Engineer: The site on our target, a TLDc domain-containing protein from Mesangiospermae, mixes aromatic and aliphatic side chains with charged ones. How does an 80-residue minibinder cover the greasy parts while leaving the charges either water or a partner?

The target sequence is MSIHGRSQGPTSLRSCPGSGQNFGKELKCCYRATIDGFSATNFHQCCDFKGPCVIIGYTNNSFKFGAFNPEGYRSTDDYYETFDAFLFYWIENKTDPIILPKVGGSGAALFDYARGGPQFGADGLLIGPPLAPVMGGFAGPDTNSGVGDLRQAKSRLGLSYAKREDGKESIFGDESRATIEEVEVFCSPKIASLY

The starting binder is MAKKKRIPVVIRAETMSLEEARRRYPDADWAEIQEAILANGGPSVAFMDEDEQGRLTLGFLNPDGTVSVQTLRYEELPPD

Predicted structure:
């Protein structure tokens, strides 16, 4: 098999095509967790230096959600201030997503976690946050110690990003945590080639 | 320009057939977007566009083959 670490089923094995000339009209998938791996290392290897991106997630309960990162990823371990970032989600049996904008509070809208997945605000939406900090070179007891696992996500709305229209304080509804079955990230190849 | 609070507001939302989406948004790489759906079996981002007025358009290709298009305008809020 000459294909790098991909499923042997009928699915396409490319996570990110190398072509595209128009930012707004040629978004390409740069990361698929089921193909590229669920570790934060896998995420950043695919998504860093690709410019602005759209993230789509699927839970094990068929709930769909997403986010727009207008800054992109570079593994900086720093917050970025913007009001252009937003979250979104779909109600069952609807095709139009519901947008959740950044709200007041701190100016931080994004955290570019080097050892974690996407983080929107301090607590709005965290996909694959890292486990306890590694100290003195000690790794935690789990096999992915210190590196986030994108199968795990958390959400707390109302501080950095708006609550749902039904008043719920998690993008996932009644639960603050979710198990993620797929994460896709879409970026522009033209913007990415400038990085 | 000073950093101003602003929010995205959906000003238009449409669901259309793939054939209609191809006519309206001919610059999107529809073959590659459909390949991404086949690779993952779920809804996928079809395109993102920003016009000269700063309106953001997001298109999503749904699993049933329809395209959901959202047009957003960023609206300023009073500063803190």
């Amino acid at each position: 098999m000459s294909i790098h670490g991909r499923s042997q089923g009928p699915t396409s094995l490319r996570s990110c095509p190398g072509s595209g000339q128009n930012f707004g009209k040629e978004l390409k998938c740069c990361y698929r967790a089921t193909i590229d791996g669920f570790s934060a290392t896998n995420f950043h290897q695919c998504c860093d230096f690709k410019g602005p991106c759209v993230i789509i997630g699927y839970t094990n309960n068929s709930f769909k959600f997403g986010a727009f990162n207008p800054e992109g990823y570079r593994s900086t371990d720093d917050y970025y201030e913007t009001f252009d970032a937003f979250l979104f989600y779909w109600i069952e049996n609807k095709t139009d997503p519901i947008i959740l904008p950044k709200v007041g509070g701190s100016g931080a809208a994004l955290f570019d976690y080097a050892r974690g997945g996407p983080q929107f605000g301090a607590d709005g939406l965290l996909i694959g946050p890292p486990l306890a900090p590694v100290m003195g070179g000690f790794a935690g007891p789990d096999t992915n110690s210190g590196v986030g696992d994108l199968r795990q996500a958390k959400s707390r709305l109302g501080l950095s990003y708006a609550k749902r229209e039904d008043g719920k304080e998690s993008i996932f509804g009644d639960e603050s945590r979710a198990t993620i079955e797929e994460v896709e990230v879409f970026c522009s190849p033209k913007i990415a080639s400038l990085y | 320009m000073a950093k101003k609070k602003r929010i995205p507001v959906v000003i238009r939302a449409e669901t259309m057939s793939l054939e209609e989406a191809r006519r309206r948004y001919p610059d999107a790489d529809w073959a590659e977007i459909q390949e991404a759906i086949l690779a993952n079996g779920g809804p996928s981002v079809a395109f993102m566009d920003e016009d000269e007025q700063g309106r953001l358009t997001l298109g999503f290709l749904n699993p049933d083959g329809t395209v959901s298009v959202q047009t957003l305008r960023y609206e300023e809020l009073p500063p803190d």

Analyst: Every structure and binding outcome here is computed, with nothing measured. At the start, binder Pro8, Leu56 and Leu58 gather around target Phe86, and binder Phe60 lies against target Phe88, Trp90 and Pro97. Polar links include a salt bridge from binder Arg6 to target Asp84. Each new design is compared with the working design, the best one so far.

Engineer: Tell me if changing binder Glu14 to Asn compromises predicted binding.

Analyst: No, predicted binding is intact, though no better, so Glu14 stays. Neither side chain at this first-strand position holds a lasting contact with the target, which probably explains why removing the charge matters little.

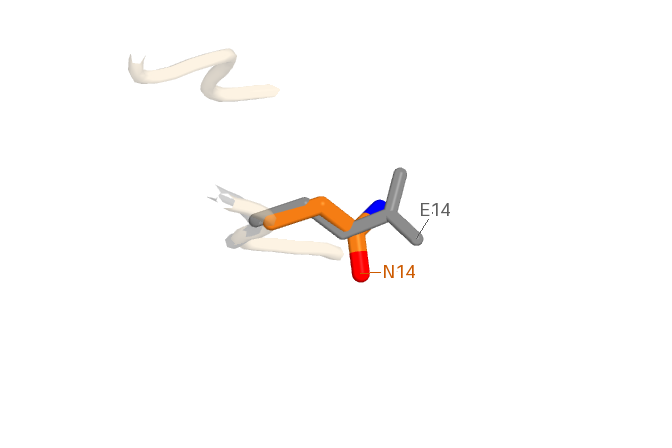
Binder Glu14 to Asn, with the old side chain gray and the new one orange; target residues, blue in close-ups, are too distant to appear here. The close-ups each come from a single predicted structure, whose polar contacts are dashed; some don't hold up in repeat predictions, and the text doesn't count them.

Engineer: Is binding better after binder Pro43 to Arg, or not?

Analyst: Better, yes, by prediction, and Arg43 enters the working design. The loop proline touches target Lys64 and hydrogen bonds through its backbone to target Tyr58. Arginine instead rests against Tyr58, and the binder shifts. Releasing proline's backbone constraint may let the loop settle more comfortably, but the contacts alone don't explain the gain.

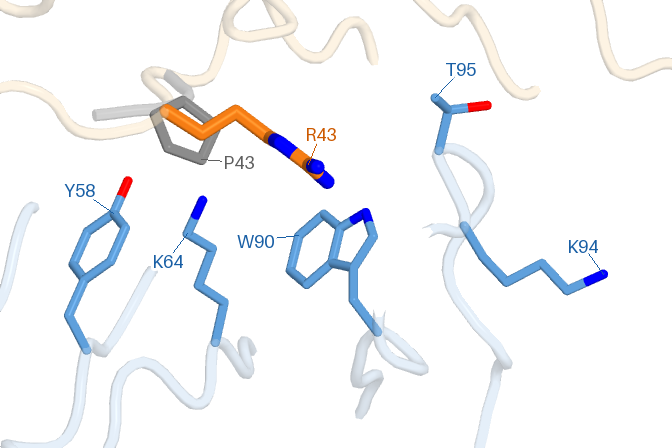
Binder Pro43 to Arg, with target Tyr58, Lys64, Trp90, Lys94 and Thr95.

Engineer: Binder Leu56 to Phe: keep or toss, binding-wise?

Analyst: Toss; modelled binding worsens. In the working design, this third-strand leucine meets target Phe68. Phenylalanine meets target Phe86 instead, the binder moves, and its Glu32 ends up near the similarly charged target Glu26. The larger, rigid ring may fit poorly here despite its aromatic neighbours.

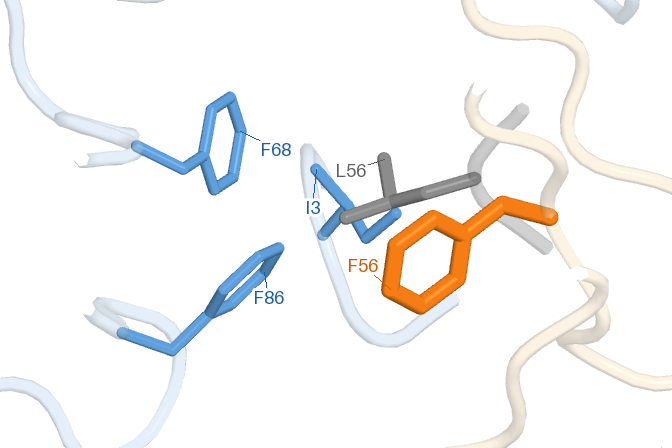
Binder Leu56 to Phe, with target Ile3, Phe68 and Phe86.

Engineer: Tell me if binder Pro8 to Leu compromises binding.

Analyst: Yes, predicted binding is severely compromised, so Pro8 stays. This first-strand proline nestles among target Phe86, Ile99 and Pro101. With leucine, the binder can't be placed reliably, so there are no new contacts to interpret. Both residues are nonpolar, which suggests that proline's compact shape or its hold on the backbone is what counts.

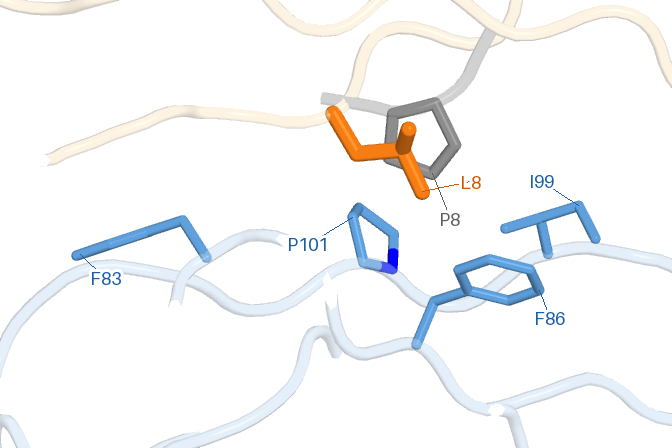
Binder Pro8 to Leu, with target Phe83, Phe86, Ile99 and Pro101.

Engineer: Is binding better after binder Asn40 to Asp, or not?

Analyst: Better, yes, as computed, and Asp40 is carried forward. The asparagine, in the second helix, only grazes target Arg32, Glu182 and Glu184. The binder repositions, leaving aspartate in faint contact with Arg32 alone. Attraction between their opposite charges is a plausible reason, although no salt bridge appears.

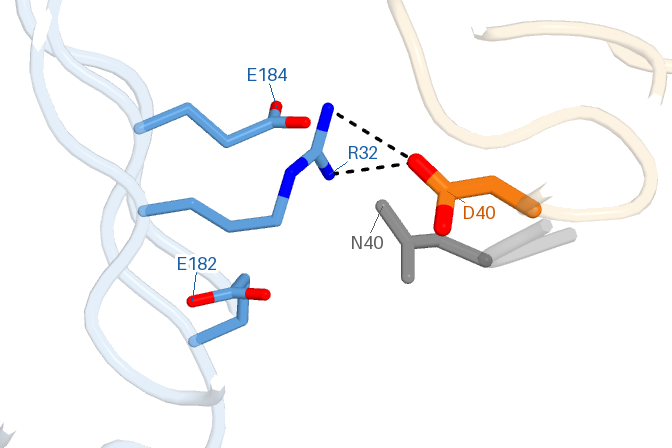
Binder Asn40 to Asp, with target Arg32, Glu182 and Glu184.

Engineer: Binder Glu50 to Leu together with Gln70 to Leu: keep or toss?

Analyst: Keep both; predicted binding improves. Glu50, on the second strand, merely brushes target Leu13, Ser15, Asn22 and Phe23, whereas Leu50 sits against target Ile191 and Tyr195. On the fourth strand, Leu70 gives up glutamine's hydrogen bond to target Asp96 but still touches target Pro97.

The binder also shifts, bringing its Val45 against target Leu27 and its Met48 against target Ile191. Sheltering more nonpolar surface from water probably helps, but neither replacement can be credited separately.

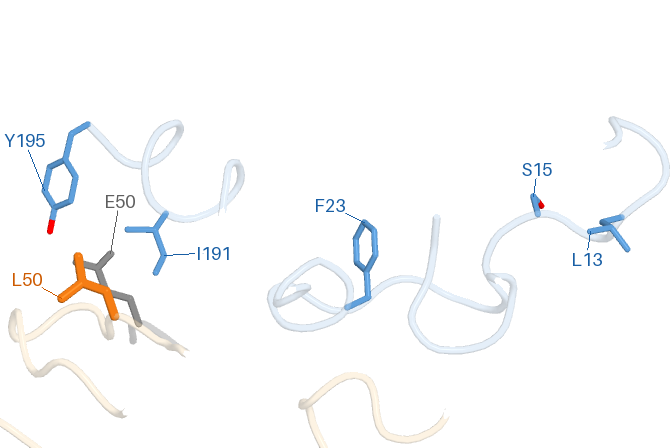
Binder Glu50 to Leu, with target Leu13, Ser15, Phe23, Ile191 and Tyr195.

Engineer: Tell me if binder Glu32 to Ala compromises binding.

Analyst: No, binding is expected to stay about the same, and the working design keeps Glu32. This loop glutamate forms a salt bridge with target Lys28, while alanine has no persistent partner. The bridge apparently adds little, as often happens when water competes for both charges.

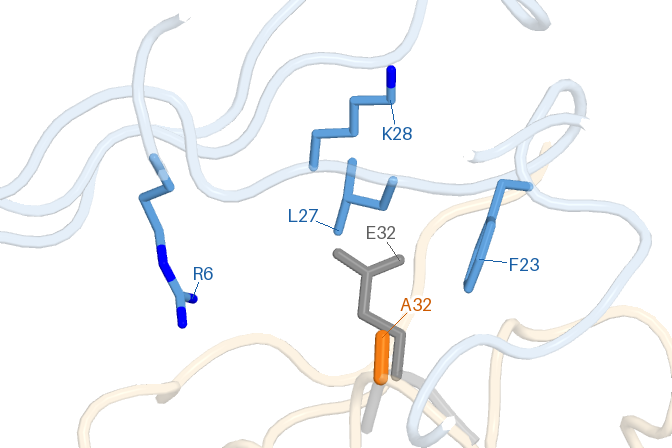
Binder Glu32 to Ala, with target Arg6, Phe23, Leu27 and Lys28.

Engineer: Is binding better after binder Lys4 to Arg plus Tyr74 to Phe, or not?

Analyst: Not better; essentially unchanged in the prediction, so neither is adopted. At loop position 4, both basic residues just skim target Phe83. On the fourth strand, Tyr74 hydrogen bonds to the backbone of target Asp84. Phenylalanine loses that bond, stays against Asp84 and adds contact with target Phe86. Elsewhere, binder Pro8 gains contact with target Ile99, and binder Glu32 loses its salt bridge. These gains and losses may offset each other.

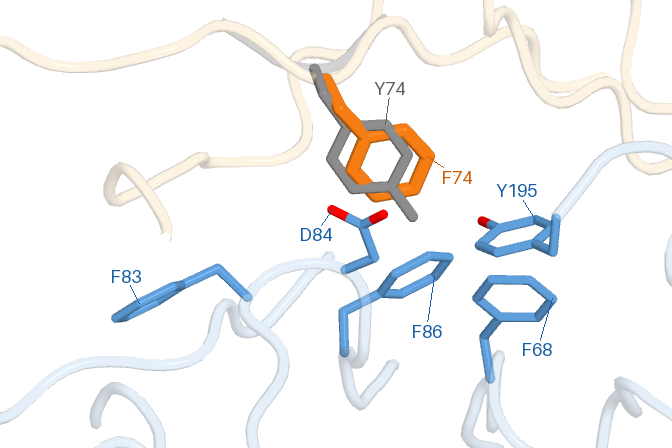
Binder Tyr74 to Phe, with target Phe68, Phe83, Asp84, Phe86 and Tyr195.

Engineer: Binder Arg12 to Ser with Tyr74 to Phe: keep or toss, binding-wise?

Analyst: Either. Computed binding is about the same, and the working design stands. Neither arginine nor serine at position 12, on the first strand, engages the target consistently. Phe74 again exchanges the hydrogen bond to target Asp84 for contact with target Phe86, seemingly an even trade.

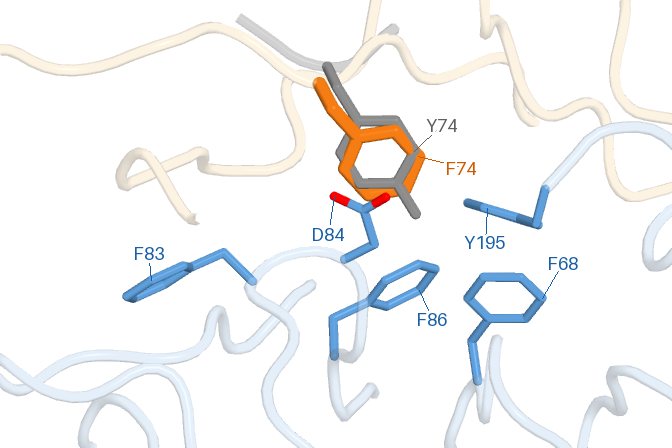
Binder Tyr74 to Phe, shown among target Phe68, Phe83, Asp84, Phe86 and Tyr195.

Engineer: Tell me if binder Glu32 to Pro, Gln34 to Asp and Ser68 to Thr together compromise binding.

Analyst: They don't; they strengthen it in the prediction, and all three join the working design. Pro32 gives up the salt bridge to target Lys28 and only lightly meets target Glu26 and Leu27. Binder position 34 has no stable contact before or after, and Thr68, on the fourth strand, leans on target Thr95 as serine does.

The new contacts arise nearby in the loop. The backbone of binder Asp27 hydrogen bonds to target Lys190, while binder Asp29 touches target Leu27 and hydrogen bonds to target Ser188. Meanwhile, binder Gly42 loses a backbone hydrogen bond to target Arg32, and binder Met48 leaves target Phe68. Proline may steady the loop in a useful shape, but this design doesn't isolate its effect.

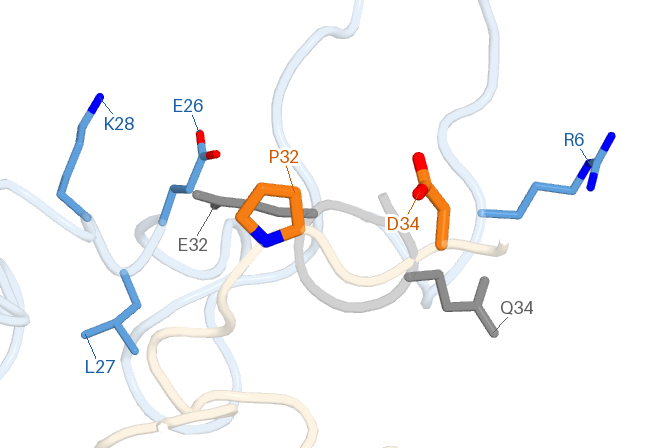
Binder Glu32 to Pro and Gln34 to Asp, with target Arg6, Glu26, Leu27 and Lys28.

Engineer: Is binding better after binder Ala28 to Phe and Val45 to Ile, or not?

Analyst: Not. It's predicted to be far worse, and both loop replacements are dropped. Ala28 hardly reaches target Lys25 and Lys190. Phe28 lies against target Phe23 and Gly24, with a hydrogen bond between its backbone and that of Phe23. Ile45 keeps valine's contact with target Phe186 but exchanges target Leu27 and Ile56 for Val54. Binder Asp27 and Asp29 also lose their newly gained contacts. Extra bulk may displace the loops, though either replacement, or both, could be responsible.

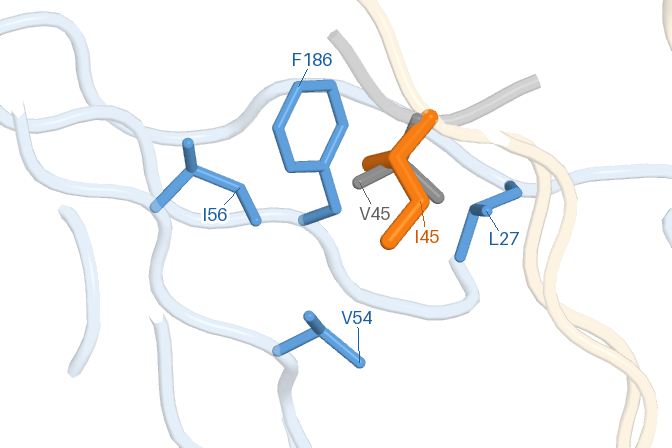
Binder Val45 to Ile, with target Leu27, Val54, Ile56 and Phe186.

Engineer: Binder Ser44 to Ala: keep or toss?

Analyst: Either. Modelled binding is essentially unaffected, so Ser44 remains. This loop serine touches target Ile56 and hydrogen bonds to target Glu184. Alanine preserves only the Ile56 contact, suggesting that the hydrogen bond contributes little.

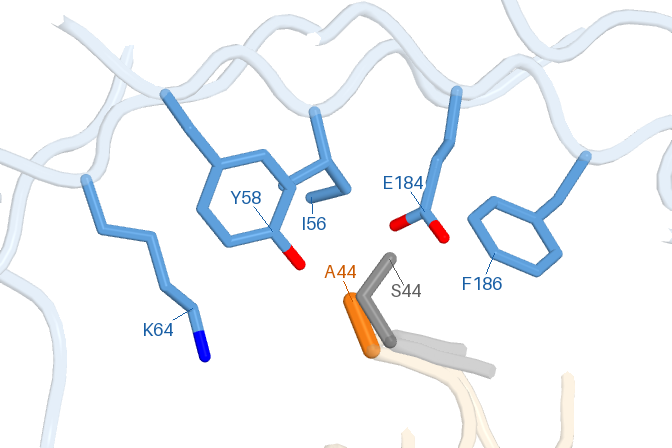
Binder Ser44 to Ala, with target Ile56, Tyr58, Lys64, Glu184 and Phe186.

Engineer: Tell me if binder Tyr74 to Phe on its own compromises binding.

Analyst: No, predicted binding holds about level, and Tyr74 stays. Removing the hydroxyl costs the hydrogen bond to the backbone of target Asp84, while the ring contacts both Asp84 and target Phe86. With no accompanying replacement, this is more direct evidence that either aromatic residue serves.

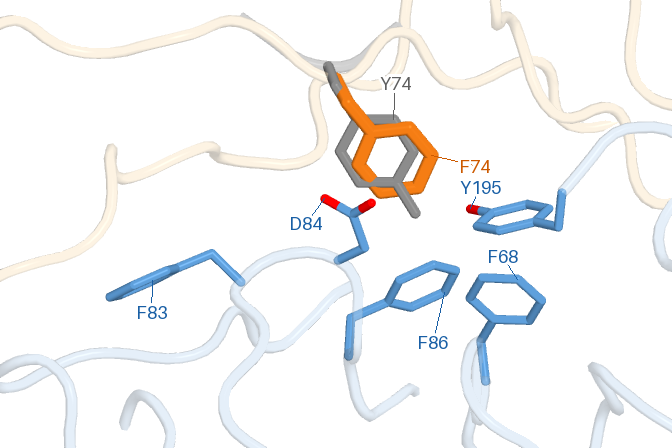
Binder Tyr74 to Phe, beside target Phe68, Phe83, Asp84, Phe86 and Tyr195.

Engineer: Is binding better after binder Trp30 to Ser, or not?

Analyst: Not. It's computed to be worse, so Trp30 is retained. The backbone of this loop residue hydrogen bonds with the backbones of target Lys25 and Leu27, and serine keeps only the Leu27 link. Farther away, binder Ser44 loses target Ile56 and Glu184. Binder Arg43 leaves the positive charge of target Arg32 for contacts with target Lys64, Trp90 and Lys94, evidently without making up the loss. Since tryptophan's contacts here run through its backbone, its side chain may help indirectly, by supporting the loop's shape.

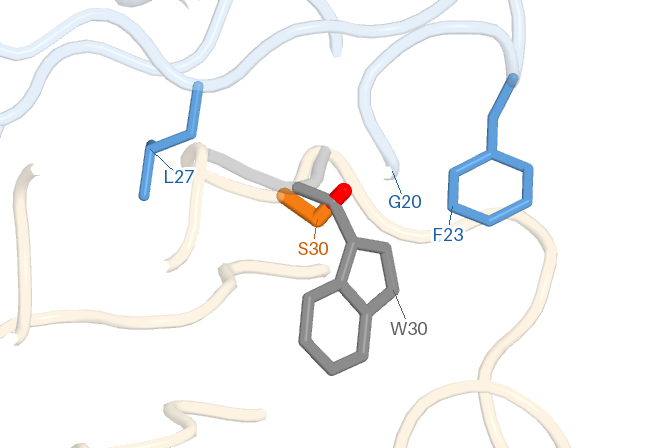
Binder Trp30 to Ser, with target Gly20, Phe23 and Leu27.

Engineer: Binder Thr68 to Ala: keep or toss, binding-wise?

Analyst: Either. Expected binding is about the same, and Thr68 stays. Both residues touch target Thr95, so the hydroxyl and branching appear dispensable. That hints that the earlier triple replacement owes more to its loop changes.

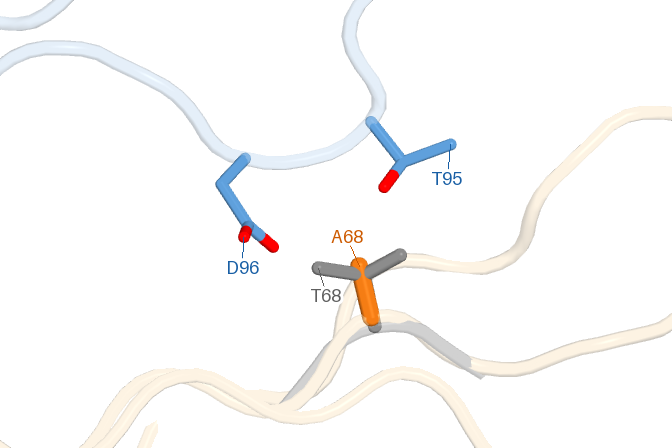
Binder Thr68 to Ala, with target Thr95 and Asp96.

Engineer: Which design comes out best overall?

Analyst: The one combining Glu32 to Pro, Gln34 to Asp, Asn40 to Asp, Pro43 to Arg, Glu50 to Leu, Ser68 to Thr and Gln70 to Leu. It is predicted to bind far better than the start, and its interface is modelled with confidence.

Its sequence is MAKKKRIPVVIRAETMSLEEARRRYPDADWAPIDEAILADGGRSVAFMDLDEQGRLTLGFLNPDGTVTVLTLRYEELPPD

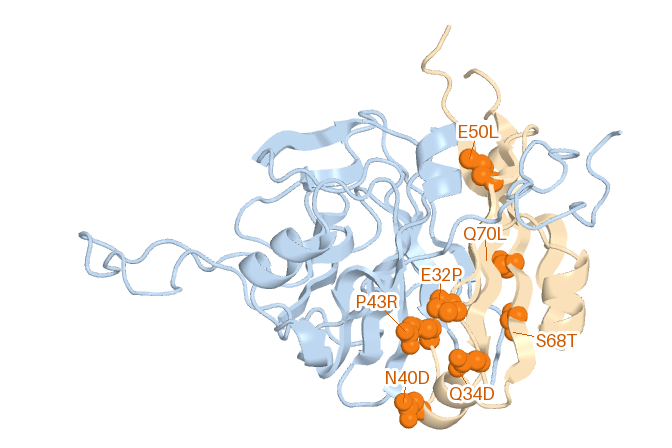
The whole final complex, with the target pale blue, the binder pale orange and side chains that differ from the start as orange spheres.

Engineer: So what does this target want from a binder?

Analyst: The predictions favor a closely fitted nonpolar face. That means binder Pro8 against target Phe86 and Pro101, and binder Leu56 against target Phe68 and Phe86. Leucines at binder positions 50 and 70 are favored as a pair, the first meeting target Ile191, Leu194 and Tyr195, the second target Pro97 and Ile99. Binder Met48, Phe60 and Leu72 extend this face, though no replacement tests them.

Around it, the predictions favor binder Asp40 and Arg43, even though that arginine, which finally rests on target Phe186, sits near target Arg32. They also favor binder Trp30, with its backbone paired to target Lys25 and Leu27, and binder Pro32 and Asp34 as introduced together with Thr68. Binder positions 44 and 68 tolerate alanine, and 74 accepts tyrosine or phenylalanine.

The binder changes to avoid, on these predictions, are leucine at 8, phenylalanine at 56, serine at 30, and phenylalanine at 28 combined with isoleucine at 45. Added nonpolar surface seems to help only where its shape fits and the loop contacts survive.